Student: What part of GldH, the gliding motility lipoprotein from Bacteroides, does this binder cover? I have the target sequence here: MISKLRNSIIITLSTLFLFSCENGSVYHSFKHVNPKGWSKHDTLSFEIGLKETAYRYNIRAQIRNLSSYAYQDLYLCIKSNIPDSTIWQTDTIKFQLINKEGEIIGKGWGDLYELSVPYRENILVKPGKYTIKISHEMKDNYLKGINDVGIKVE
And the 66-residue minibinder we start from: DDVELLGAEVEDNILSLRYRKNGIISRLEYPESYLIKNYGVTAEEAKKDEKMSEKILKEYLKKMKQ

Backbone model:
């Protein structure tokens, strides 16, 4: 009697490797700003290409701050033409980076703390090229203590 | 719903609608070509017609949810 168990193991291992596809995000990028002074006029631009058929996405805005950030809140101006490339939407959004007890809310990585918040949830977007632009809306001409700003589409 | 149209302005044939939703103030910019194609109005006609501006806003927000 000949055992055929070896062929089943090989096929199983091969199929496991085929399922190693990235389905978590279609876009994830951070832009660096000068943490010694992010200019009020410095606008970060995120170019997002979506090539699938019309699909529902979640979009998160992400902030990496230093422990030296002086305020509890960060106000961002976010301008976007997603989900309709002909229509621009501008939002002023408050991010709480430090609570009333003086604790940094973001998750720490060395001297950087990362906060990720929803910006758009479950939006239907057709294939195309879209843009998200971000600047700060603080009163400072040069904002200290912000290191990176990110966008994640998933 | 908790959506409030705050105002409408026109500059360079672009209709700007300001609105409040969930404590956030947002601004939408519609080129006049879009308004003519989809609503049959100029930007100035939409600005002067509060019901049209509310319709345009609500249809955008529905698209965001759907």
């Amino acid at each position: 009697m000949i055992s055929k168990l070896r062929n089943s193991i090989i096929i199983t291992l091969s199929t496991l490797f085929l399922f190693s596809c990235e389905n978590g995000s279609v876009y994830h990028s951070f832009k660096h700003v000068n943490p010694k002074g992010w200019s009020k006029h410095d606008t970060l631009s995120f170019e997002i290409g979506l090539k699938e058929t019309a699909y529902r996405y979640n979009i998160r805005a992400q902030i990496r701050n230093l422990s030296s950030y002086a305020y509890q809140d960060l106000y961002l101006c976010i301008k976007s033409n997603i989900p309709d490339s002909t229509i621009w939407q501008t939002d002023t959004i408050k991010f709480q980076l430090i609570n009333k007890e003086g604790e940094i809310i973001g998750k720490g990585w060395g001297d950087l703390y990362e906060l990720s918040v929803p910006y758009r949830e479950n939006i239907l977007v057709k294939p195309g090229k879209y843009t998200i632009k971000i600047s700060h809306e603080m009163k400072d001409n040069y904002l200290k203590g912000i290191n990176d700003v990110g966008i994640k589409v998933e | 719903d908790d959506v409030e149209l705050l105002g409408a302005e026109v500059e360079d044939n672009i209709l700007s609608l300001r609105y409040r939703k969930n404590g956030i103030i947002s601004r939408l910019e519609y080129p006049e070509s879009y308004l003519i194609k989809n609503y049959g109005v100029t930007a100035e006609e939409a600005k002067k017609d509060e019901k049209m501006s509310e319709k345009i806003l609500k249809e955008y927000l529905k698209k965001m949810k759907q």

Tutor: It covers a patch built mainly from one target strand, Trp88 to Ile93, with Lys79, Arg56, Arg120 and Asn122 to Leu124 on neighbouring strands and a loop from Ile82 to Ile87. The patch is mixed. Ile87, Pro83 and Trp88 offer nonpolar surface, Gln89 and Thr90 are polar, Asp84 and Asp91 are negative, and Lys79, Arg56 and Arg120 are positive.

The binder's third strand pairs with the target strand: Arg27 and Glu29 share backbone hydrogen bonds with the target's Thr90 and Trp88. Glu29 also forms a salt bridge with Lys79, and Ser26 hydrogen-bonds to Asp91. Three binder tyrosines, Tyr30, Tyr34 and Tyr60, gather around Ile87. Keep in mind that these structures, and the effect of every change, come from a computer model's judgement of the interface, not from measurement.

Student: Let's begin on that third strand. The first mutant is isoleucine 25 to leucine. What does Ile25 do beforehand?

Tutor: It makes only light contact with the target's Thr90, Asp91 and Thr92. The change is predicted to strengthen binding, so Leu25 joins the current lead. Leu25 now shares a backbone hydrogen bond with Thr92. The two side chains are equally nonpolar and the same size, so the gain may come from a slightly better strand pairing, though that is only an inference.

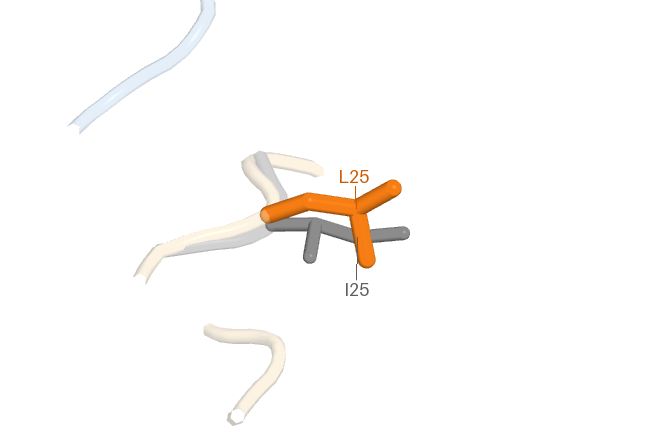
Isoleucine 25 to leucine, with the old side chain in gray and the new one in orange; no target residue, which would be blue, is close enough to be drawn. Throughout, dashed lines are the polar contacts of just the one model drawn; the description keeps to bonds found in a majority of the models.

Student: Next is the binder's third helix, with tyrosine 60 to valine.

Tutor: Tyr60 rests against Ile87 and Gln89 and hydrogen-bonds to Gln89. With valine there, predicted binding is weaker, and the current lead stands. Val60 still reaches Ile87 but loses Gln89. Nearby, Lys63 loses its salt bridge with Asp84, and Met64 its contact with Arg120. Valine is probably too small to fill the space of an aromatic ring.

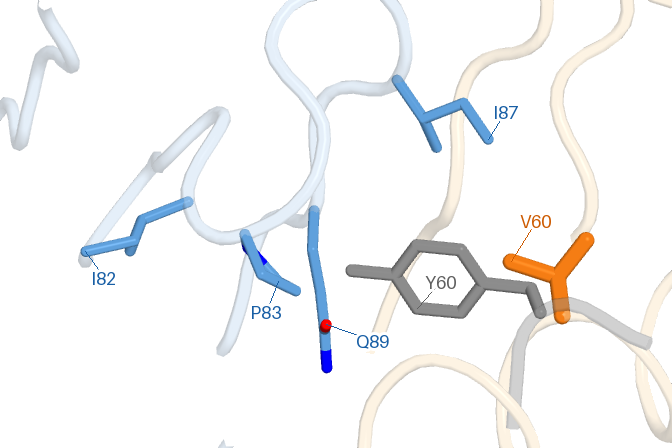
Tyrosine 60 to valine, near the target's Ile82, Pro83, Ile87 and Gln89.

Student: What if the replacement is polar instead: tyrosine 60 to asparagine?

Tutor: The starting point is the same, a ring against Ile87 and Gln89 plus the hydrogen bond. This mutant too is predicted to weaken binding, and it is not kept. Asn60 only grazes Ile87, and the same two neighbouring contacts, from Lys63 and Met64, disappear. Asparagine is small as well as polar, so it likely offers Ile87 little.

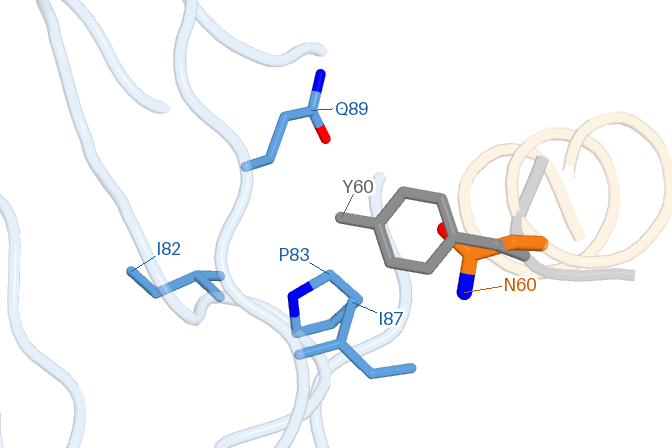
Tyrosine 60 to asparagine, near the target's Ile82, Pro83, Ile87 and Gln89.

Student: Now the second strand, with tyrosine 19 to lysine. Which target residue is involved?

Tutor: Gln89, which Tyr19 holds by a hydrogen bond. Predicted binding is essentially unchanged, so the current lead stays as it is. Lys19 has only a faint contact with Gln89. Elsewhere, Arg27 loses its side-chain contact with Thr90 and Tyr60 its hydrogen bond to Gln89, while Glu29 settles against Trp88 and Tyr60 against Asp84. The bond from Tyr19 seems to be one this interface can do without.

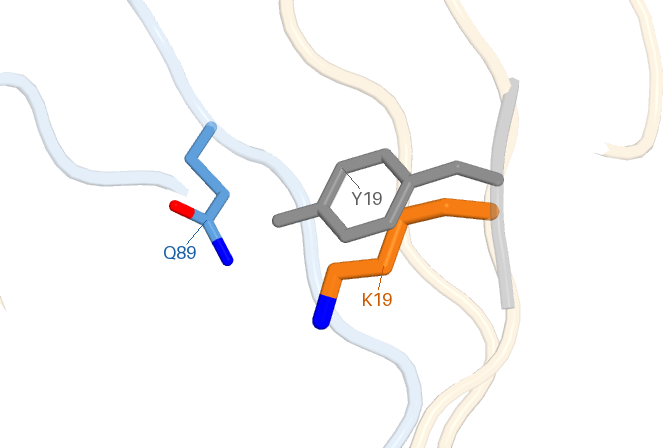
Tyrosine 19 to lysine, near the target's Gln89.

Student: At the end of the third strand there's proline 31 to tyrosine.

Tutor: Pro31 touches the target's Thr86 only lightly. Even so, predicted binding is much weaker with tyrosine, and the change is dropped. Tyr31 gains nothing more than slight contact with Thr86 and Trp88. The contacts alone don't account for so large a loss; tyrosine's much greater bulk is a possible cause.

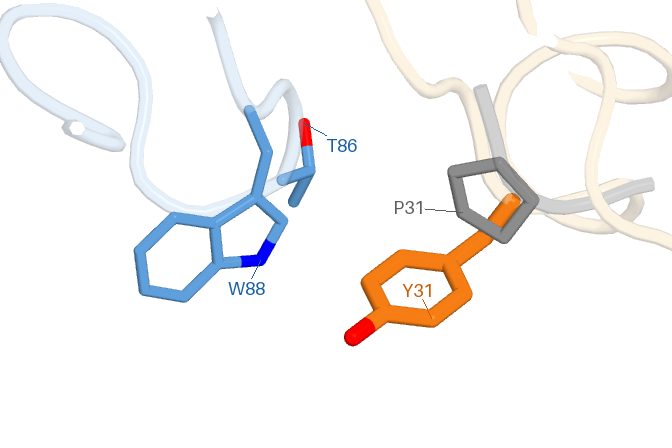
Proline 31 to tyrosine, near the target's Thr86 and Trp88.

Student: One residue back is tyrosine 30 to phenylalanine, which just removes a hydroxyl. What was Tyr30 touching?

Tutor: Ile87, through its side chain. This mutant is predicted to strengthen binding, and Phe30 enters the current lead beside Leu25. Phe30 keeps the contact with Ile87, and Glu29 now lies against Trp88. There are costs too: Tyr60 loses its hydrogen bond to Gln89, Lys63 loses its salt bridge with Asp84, and Arg27 comes near Lys79, which has the same charge. The likely reason for the gain is that a fully nonpolar ring suits Ile87 better.

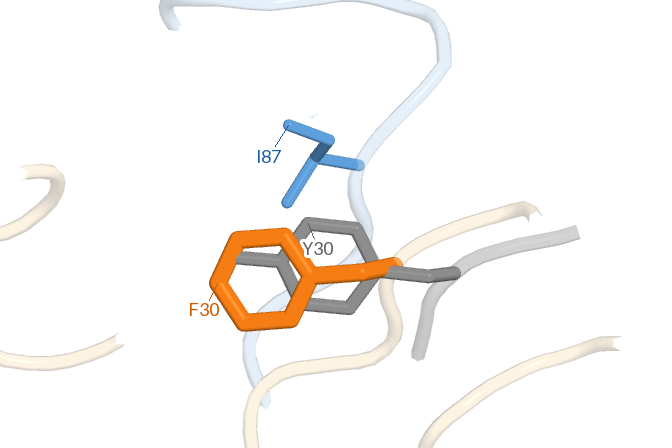
Tyrosine 30 to phenylalanine, near the target's Ile87.

Student: Then serine 26 to asparagine, still on the third strand. Both are polar.

Tutor: They are, and Ser26 uses its polarity to hydrogen-bond to Asp91. Yet asparagine is predicted to weaken binding greatly, so serine stays. Asn26 has only loose contact with Thr90, Asp91 and Thr92, and the hydrogen bond is gone. Leu25 also loses its backbone bond with Thr92, although Ile24 gains contact there. Asparagine's larger side chain may not fit where serine does.

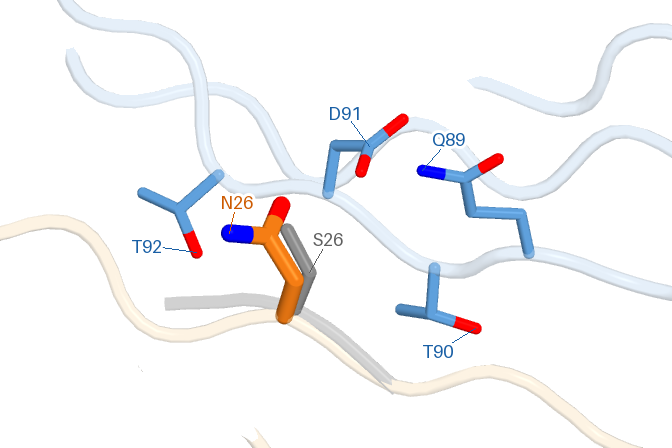
Serine 26 to asparagine, near the target's Gln89, Thr90, Asp91 and Thr92.

Student: The first helix has a tyrosine in the Ile87 cluster. What about tyrosine 34 to glycine?

Tutor: Tyr34 lies against Ile87, as you say. Without its side chain, predicted binding is weaker, and the current lead doesn't change. Gly34 has no lasting contact with the target, and Met64 loses its contact with Arg120. The simplest inference is that Ile87 loses part of its nonpolar cover.

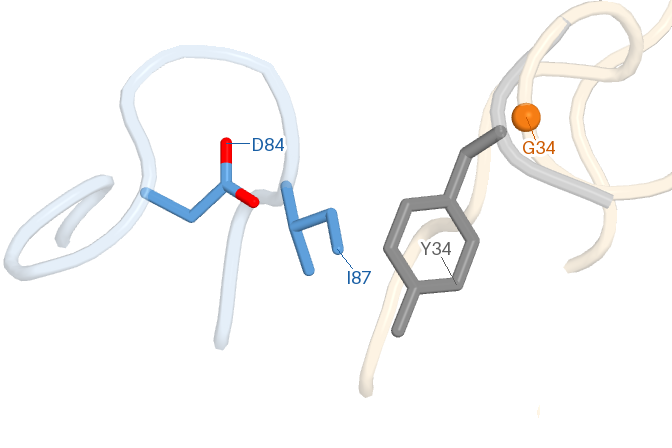
Tyrosine 34 to glycine, near the target's Asp84 and Ile87.

Student: Now a charge reversal: glutamate 29 to lysine.

Tutor: In the current lead, Glu29 lies against Trp88 and shares a backbone hydrogen bond with it; in the starting design it also has the salt bridge with Lys79. Reversing the charge makes predicted binding far weaker, and the change is rejected. Lys29 keeps the backbone bond but not the side-chain contact with Trp88, and Arg27 no longer rests against Thr90. A positive side chain near the target's Lys79 probably meets repulsion where glutamate meets attraction.

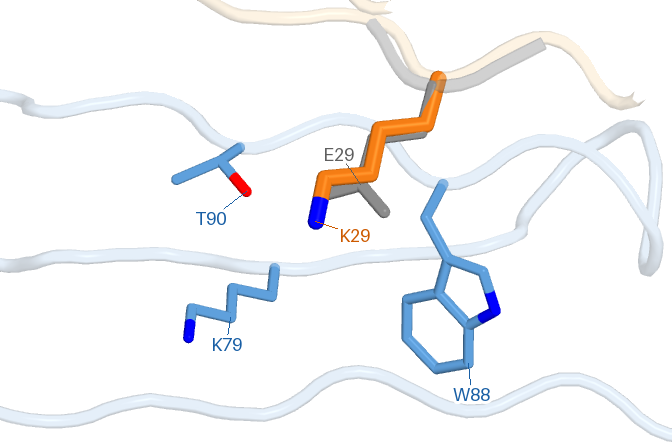
Glutamate 29 to lysine, near the target's Lys79, Trp88 and Thr90.

Student: At the very end of the chain, there's glutamine 66 to tryptophan. Does Gln66 use its side chain?

Tutor: Its listed contact is a hydrogen bond from its backbone to the target's Arg56. The mutant comes out about level with the current lead in predicted binding, so glutamine remains. Trp66 lies across Pro83, Gln89, Arg120 and Ile123, while the bond to Arg56 and Met64's contact with Arg120 are lost. The new contacts may simply offset the lost ones.

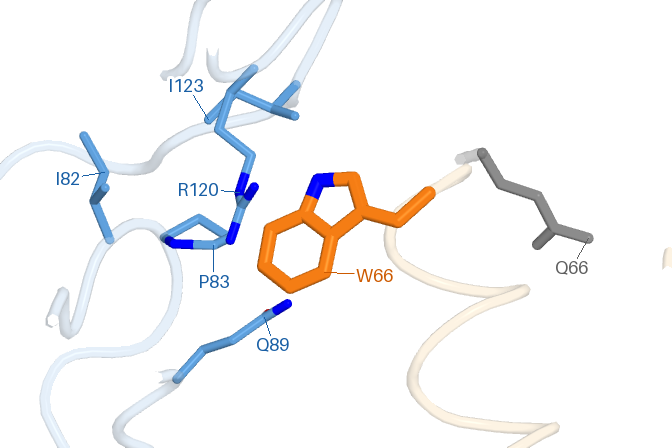
Glutamine 66 to tryptophan, with the old binder laid onto the new pose, near the target's Ile82, Pro83, Gln89, Arg120 and Ile123.

Student: The next mutant has two changes together: arginine 27 to glutamine and tyrosine 60 to methionine.

Tutor: Arg27 shares a backbone hydrogen bond with Thr90, rests against it, and sits near the like-charged Lys79. Tyr60 lies against Ile87. Together the changes are predicted to weaken binding, and neither is kept. Gln27 retains the backbone bond, and Met60 still reaches Ile87. However, Phe30 loses Ile87, Pro31 loses Thr86 and Met64 loses Arg120. Losing the ring at position 60 would fit the valine and asparagine results, but this pair can't show which change is responsible.

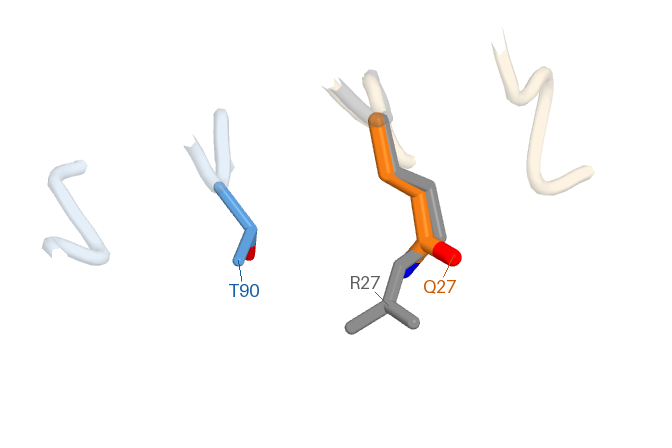
Arginine 27 to glutamine, from the mutant that also changes tyrosine 60 to methionine, near the target's Thr90.

Student: Here is another pair on the third strand: serine 26 to alanine with leucine 28 to glutamate.

Tutor: Ser26 has its hydrogen bond to Asp91, and Leu28 lies against Gln89. Predicted binding is much weaker with both replaced, so the current lead is untouched. The model can't place this mutant reliably, so its new contacts can't be read. Glutamate puts a charge where a nonpolar side chain sat, and alanine can't make serine's side-chain hydrogen bond. Either could matter, and nothing here separates them.

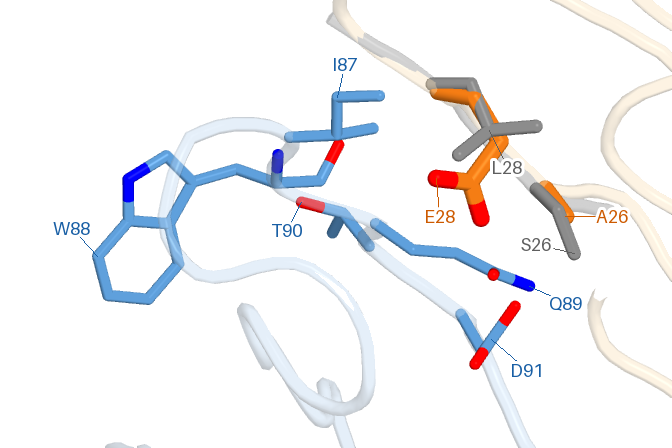
Serine 26 to alanine and leucine 28 to glutamate, with the mutant laid onto the earlier design's pose, near the target's Ile87, Trp88, Gln89, Thr90 and Asp91.

Student: Back on the third helix, lysine 65 to methionine.

Tutor: Lys65 brushes the target's Arg56 and Asn122, no more. Predicted binding stays about the same, and lysine is retained. Met65 has no steady contact with the target. So little was touching at this position that there was probably little to lose.

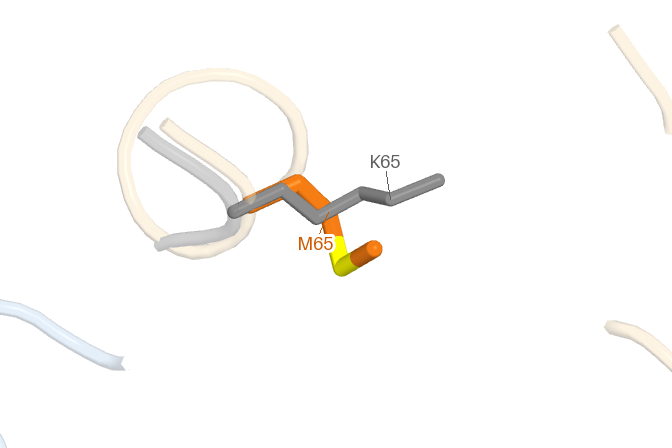
Lysine 65 to methionine; no target residue is close enough to be drawn.

Student: Another double mutant: tyrosine 19 to phenylalanine and arginine 27 to lysine.

Tutor: Tyr19 hydrogen-bonds to Gln89. Arg27 has its backbone bond and side-chain contact with Thr90, close to Lys79. With both changes, predicted binding is stronger, and Phe19 and Lys27 join Leu25 and Phe30 in the current lead. Phe19 touches Gln89 only lightly, and Lys27 keeps the backbone bond with Thr90. The listed contacts shrink if anything, so they don't explain the gain. Lysine is as positive as arginine, so the charge hasn't gone, and the credit can't be divided between the two.

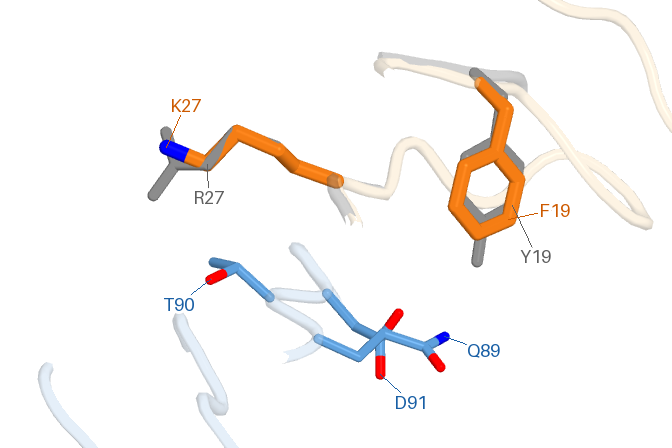
Tyrosine 19 to phenylalanine and arginine 27 to lysine, near the target's Gln89, Thr90 and Asp91.

Student: Methionine 64 keeps appearing among the neighbours. What about methionine 64 to glutamine?

Tutor: Met64 lies against Pro83 and Arg120. Swapping it leaves predicted binding roughly where it was, so methionine stays. Gln64 holds on to Pro83 and gains a hydrogen bond to Gln89, but gives up Arg120. That looks like an even trade of nonpolar contact for polar.

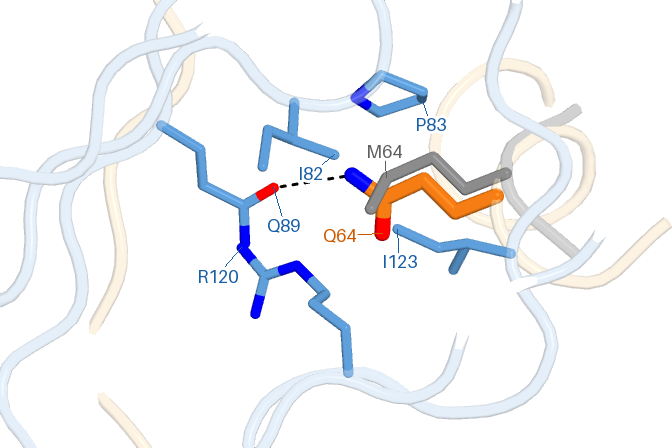
Methionine 64 to glutamine, near the target's Ile82, Pro83, Gln89, Arg120 and Ile123.

Student: Position 26 again, now serine 26 to histidine. Could histidine keep the bond to Asp91?

Tutor: Ser26 makes that bond, and His26 does too, while also resting against Asp91. Still, this mutant is predicted to weaken binding greatly, and it is set aside. Lys27 even gains side-chain contact with Thr90. So the hydrogen bond alone isn't enough. As with asparagine, the likeliest trouble is a side chain larger than serine's.

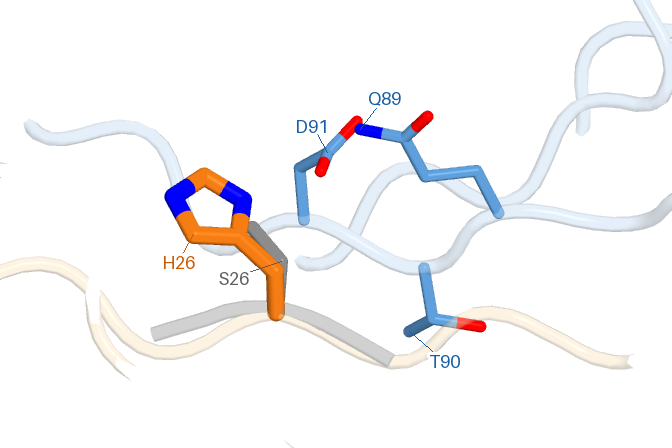
Serine 26 to histidine, near the target's Gln89, Thr90 and Asp91.

Student: And methionine 64 to lysine, with Arg120 so close?

Tutor: Met64 touches Arg120 and Pro83, so a positive charge could be awkward. Predicted binding nevertheless barely moves, and the current lead is kept. Lys64 stays against Pro83 and hydrogen-bonds to Gln89, and Tyr60 gains a hydrogen bond to Asp84. Those gains may compensate for placing like charges together.

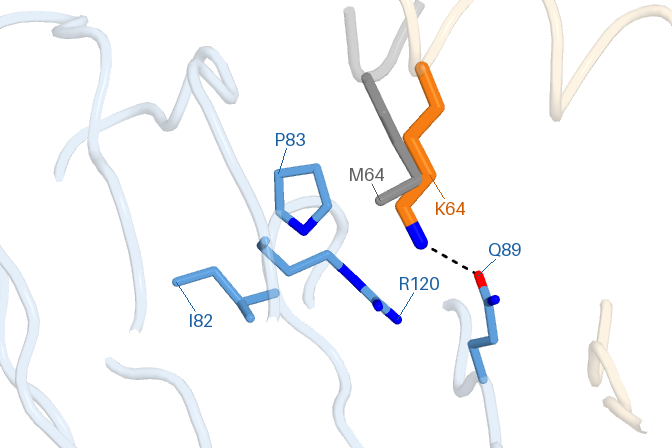
Methionine 64 to lysine, near the target's Ile82, Pro83, Gln89 and Arg120.

Student: What about an aromatic there: methionine 64 to phenylalanine?

Tutor: From Met64's contacts with Pro83 and Arg120, phenylalanine extends to Ile123 as well, and Lys63 comes to rest against Pro83. But I should give the outcome plainly: predicted binding is no different to speak of, and methionine stays. The contacts don't say why the extra reach brings no gain.

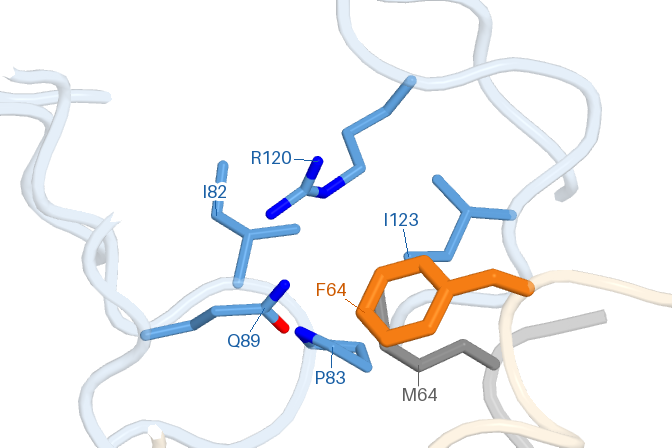
Methionine 64 to phenylalanine, near the target's Ile82, Pro83, Gln89, Arg120 and Ile123.

Student: Then lysine 21 to phenylalanine, on the second strand.

Tutor: Lys21 has no steady contact with the target. Predicted binding holds level, and the change isn't adopted. Phe21 finds no contact either, which is probably why so large a switch in character matters so little.

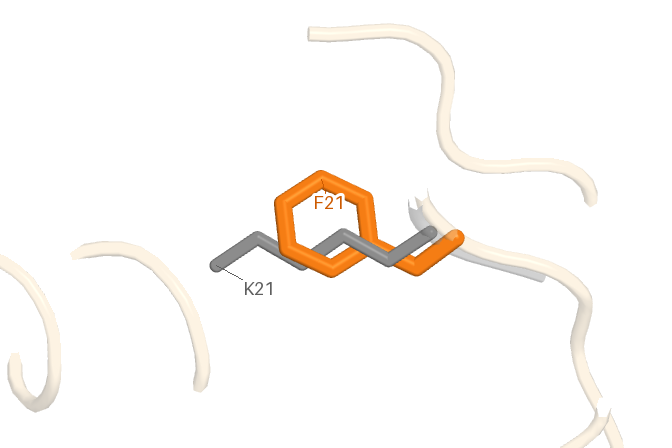
Lysine 21 to phenylalanine; no target residue is close enough to be drawn.

Student: So where does the design end up?

Tutor: The best design carries four changes, Phe19, Leu25, Lys27 and Phe30, and its predicted binding is far stronger than the starting design's. The model is confident of this interface, though whether it binds in reality is unknown. Its sequence: DDVELLGAEVEDNILSLRFRKNGILSKLEFPESYLIKNYGVTAEEAKKDEKMSEKILKEYLKKMKQ

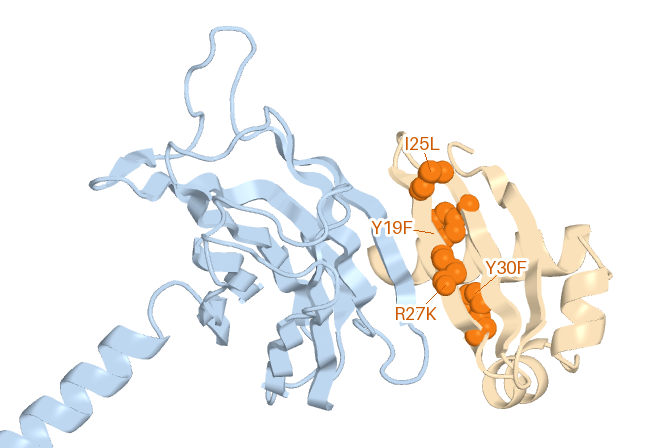
The whole final complex, with the target in pale blue, the binder in pale orange, and the side chains that differ from the start as orange spheres.

Student: What does this target want from a binder, then?

Tutor: The predictions favor a strand that pairs with the target's Trp88 to Thr92, carrying a particular side chain at each place. Position 25 does better with leucine than isoleucine. Position 26 wants serine: asparagine and histidine both cost a lot, even though histidine keeps the bond to Asp91. Position 29 wants a negative charge near Lys79, and lysine there is to be avoided. Position 31 favors proline over tyrosine.

Student: And around Ile87?

Tutor: Nonpolar, preferably aromatic, cover. Phenylalanine beats tyrosine at position 30, stripping position 34 to glycine costs binding in the model, and position 60 does worse with valine or asparagine than with tyrosine. Methionine at 60 was tried only alongside glutamine at 27, so that case is less clear.

Student: What remains uncertain, and where is there freedom?

Tutor: Phenylalanine at 19 and lysine at 27 are favored as a pair, not proven singly. Leucine at 28 looks sensible against Gln89, but glutamate was tested there only together with alanine at 26. Positions 21, 64, 65 and 66 tolerate the changes tried, so the predictions favor spending effort on the strand and the Ile87 cluster first.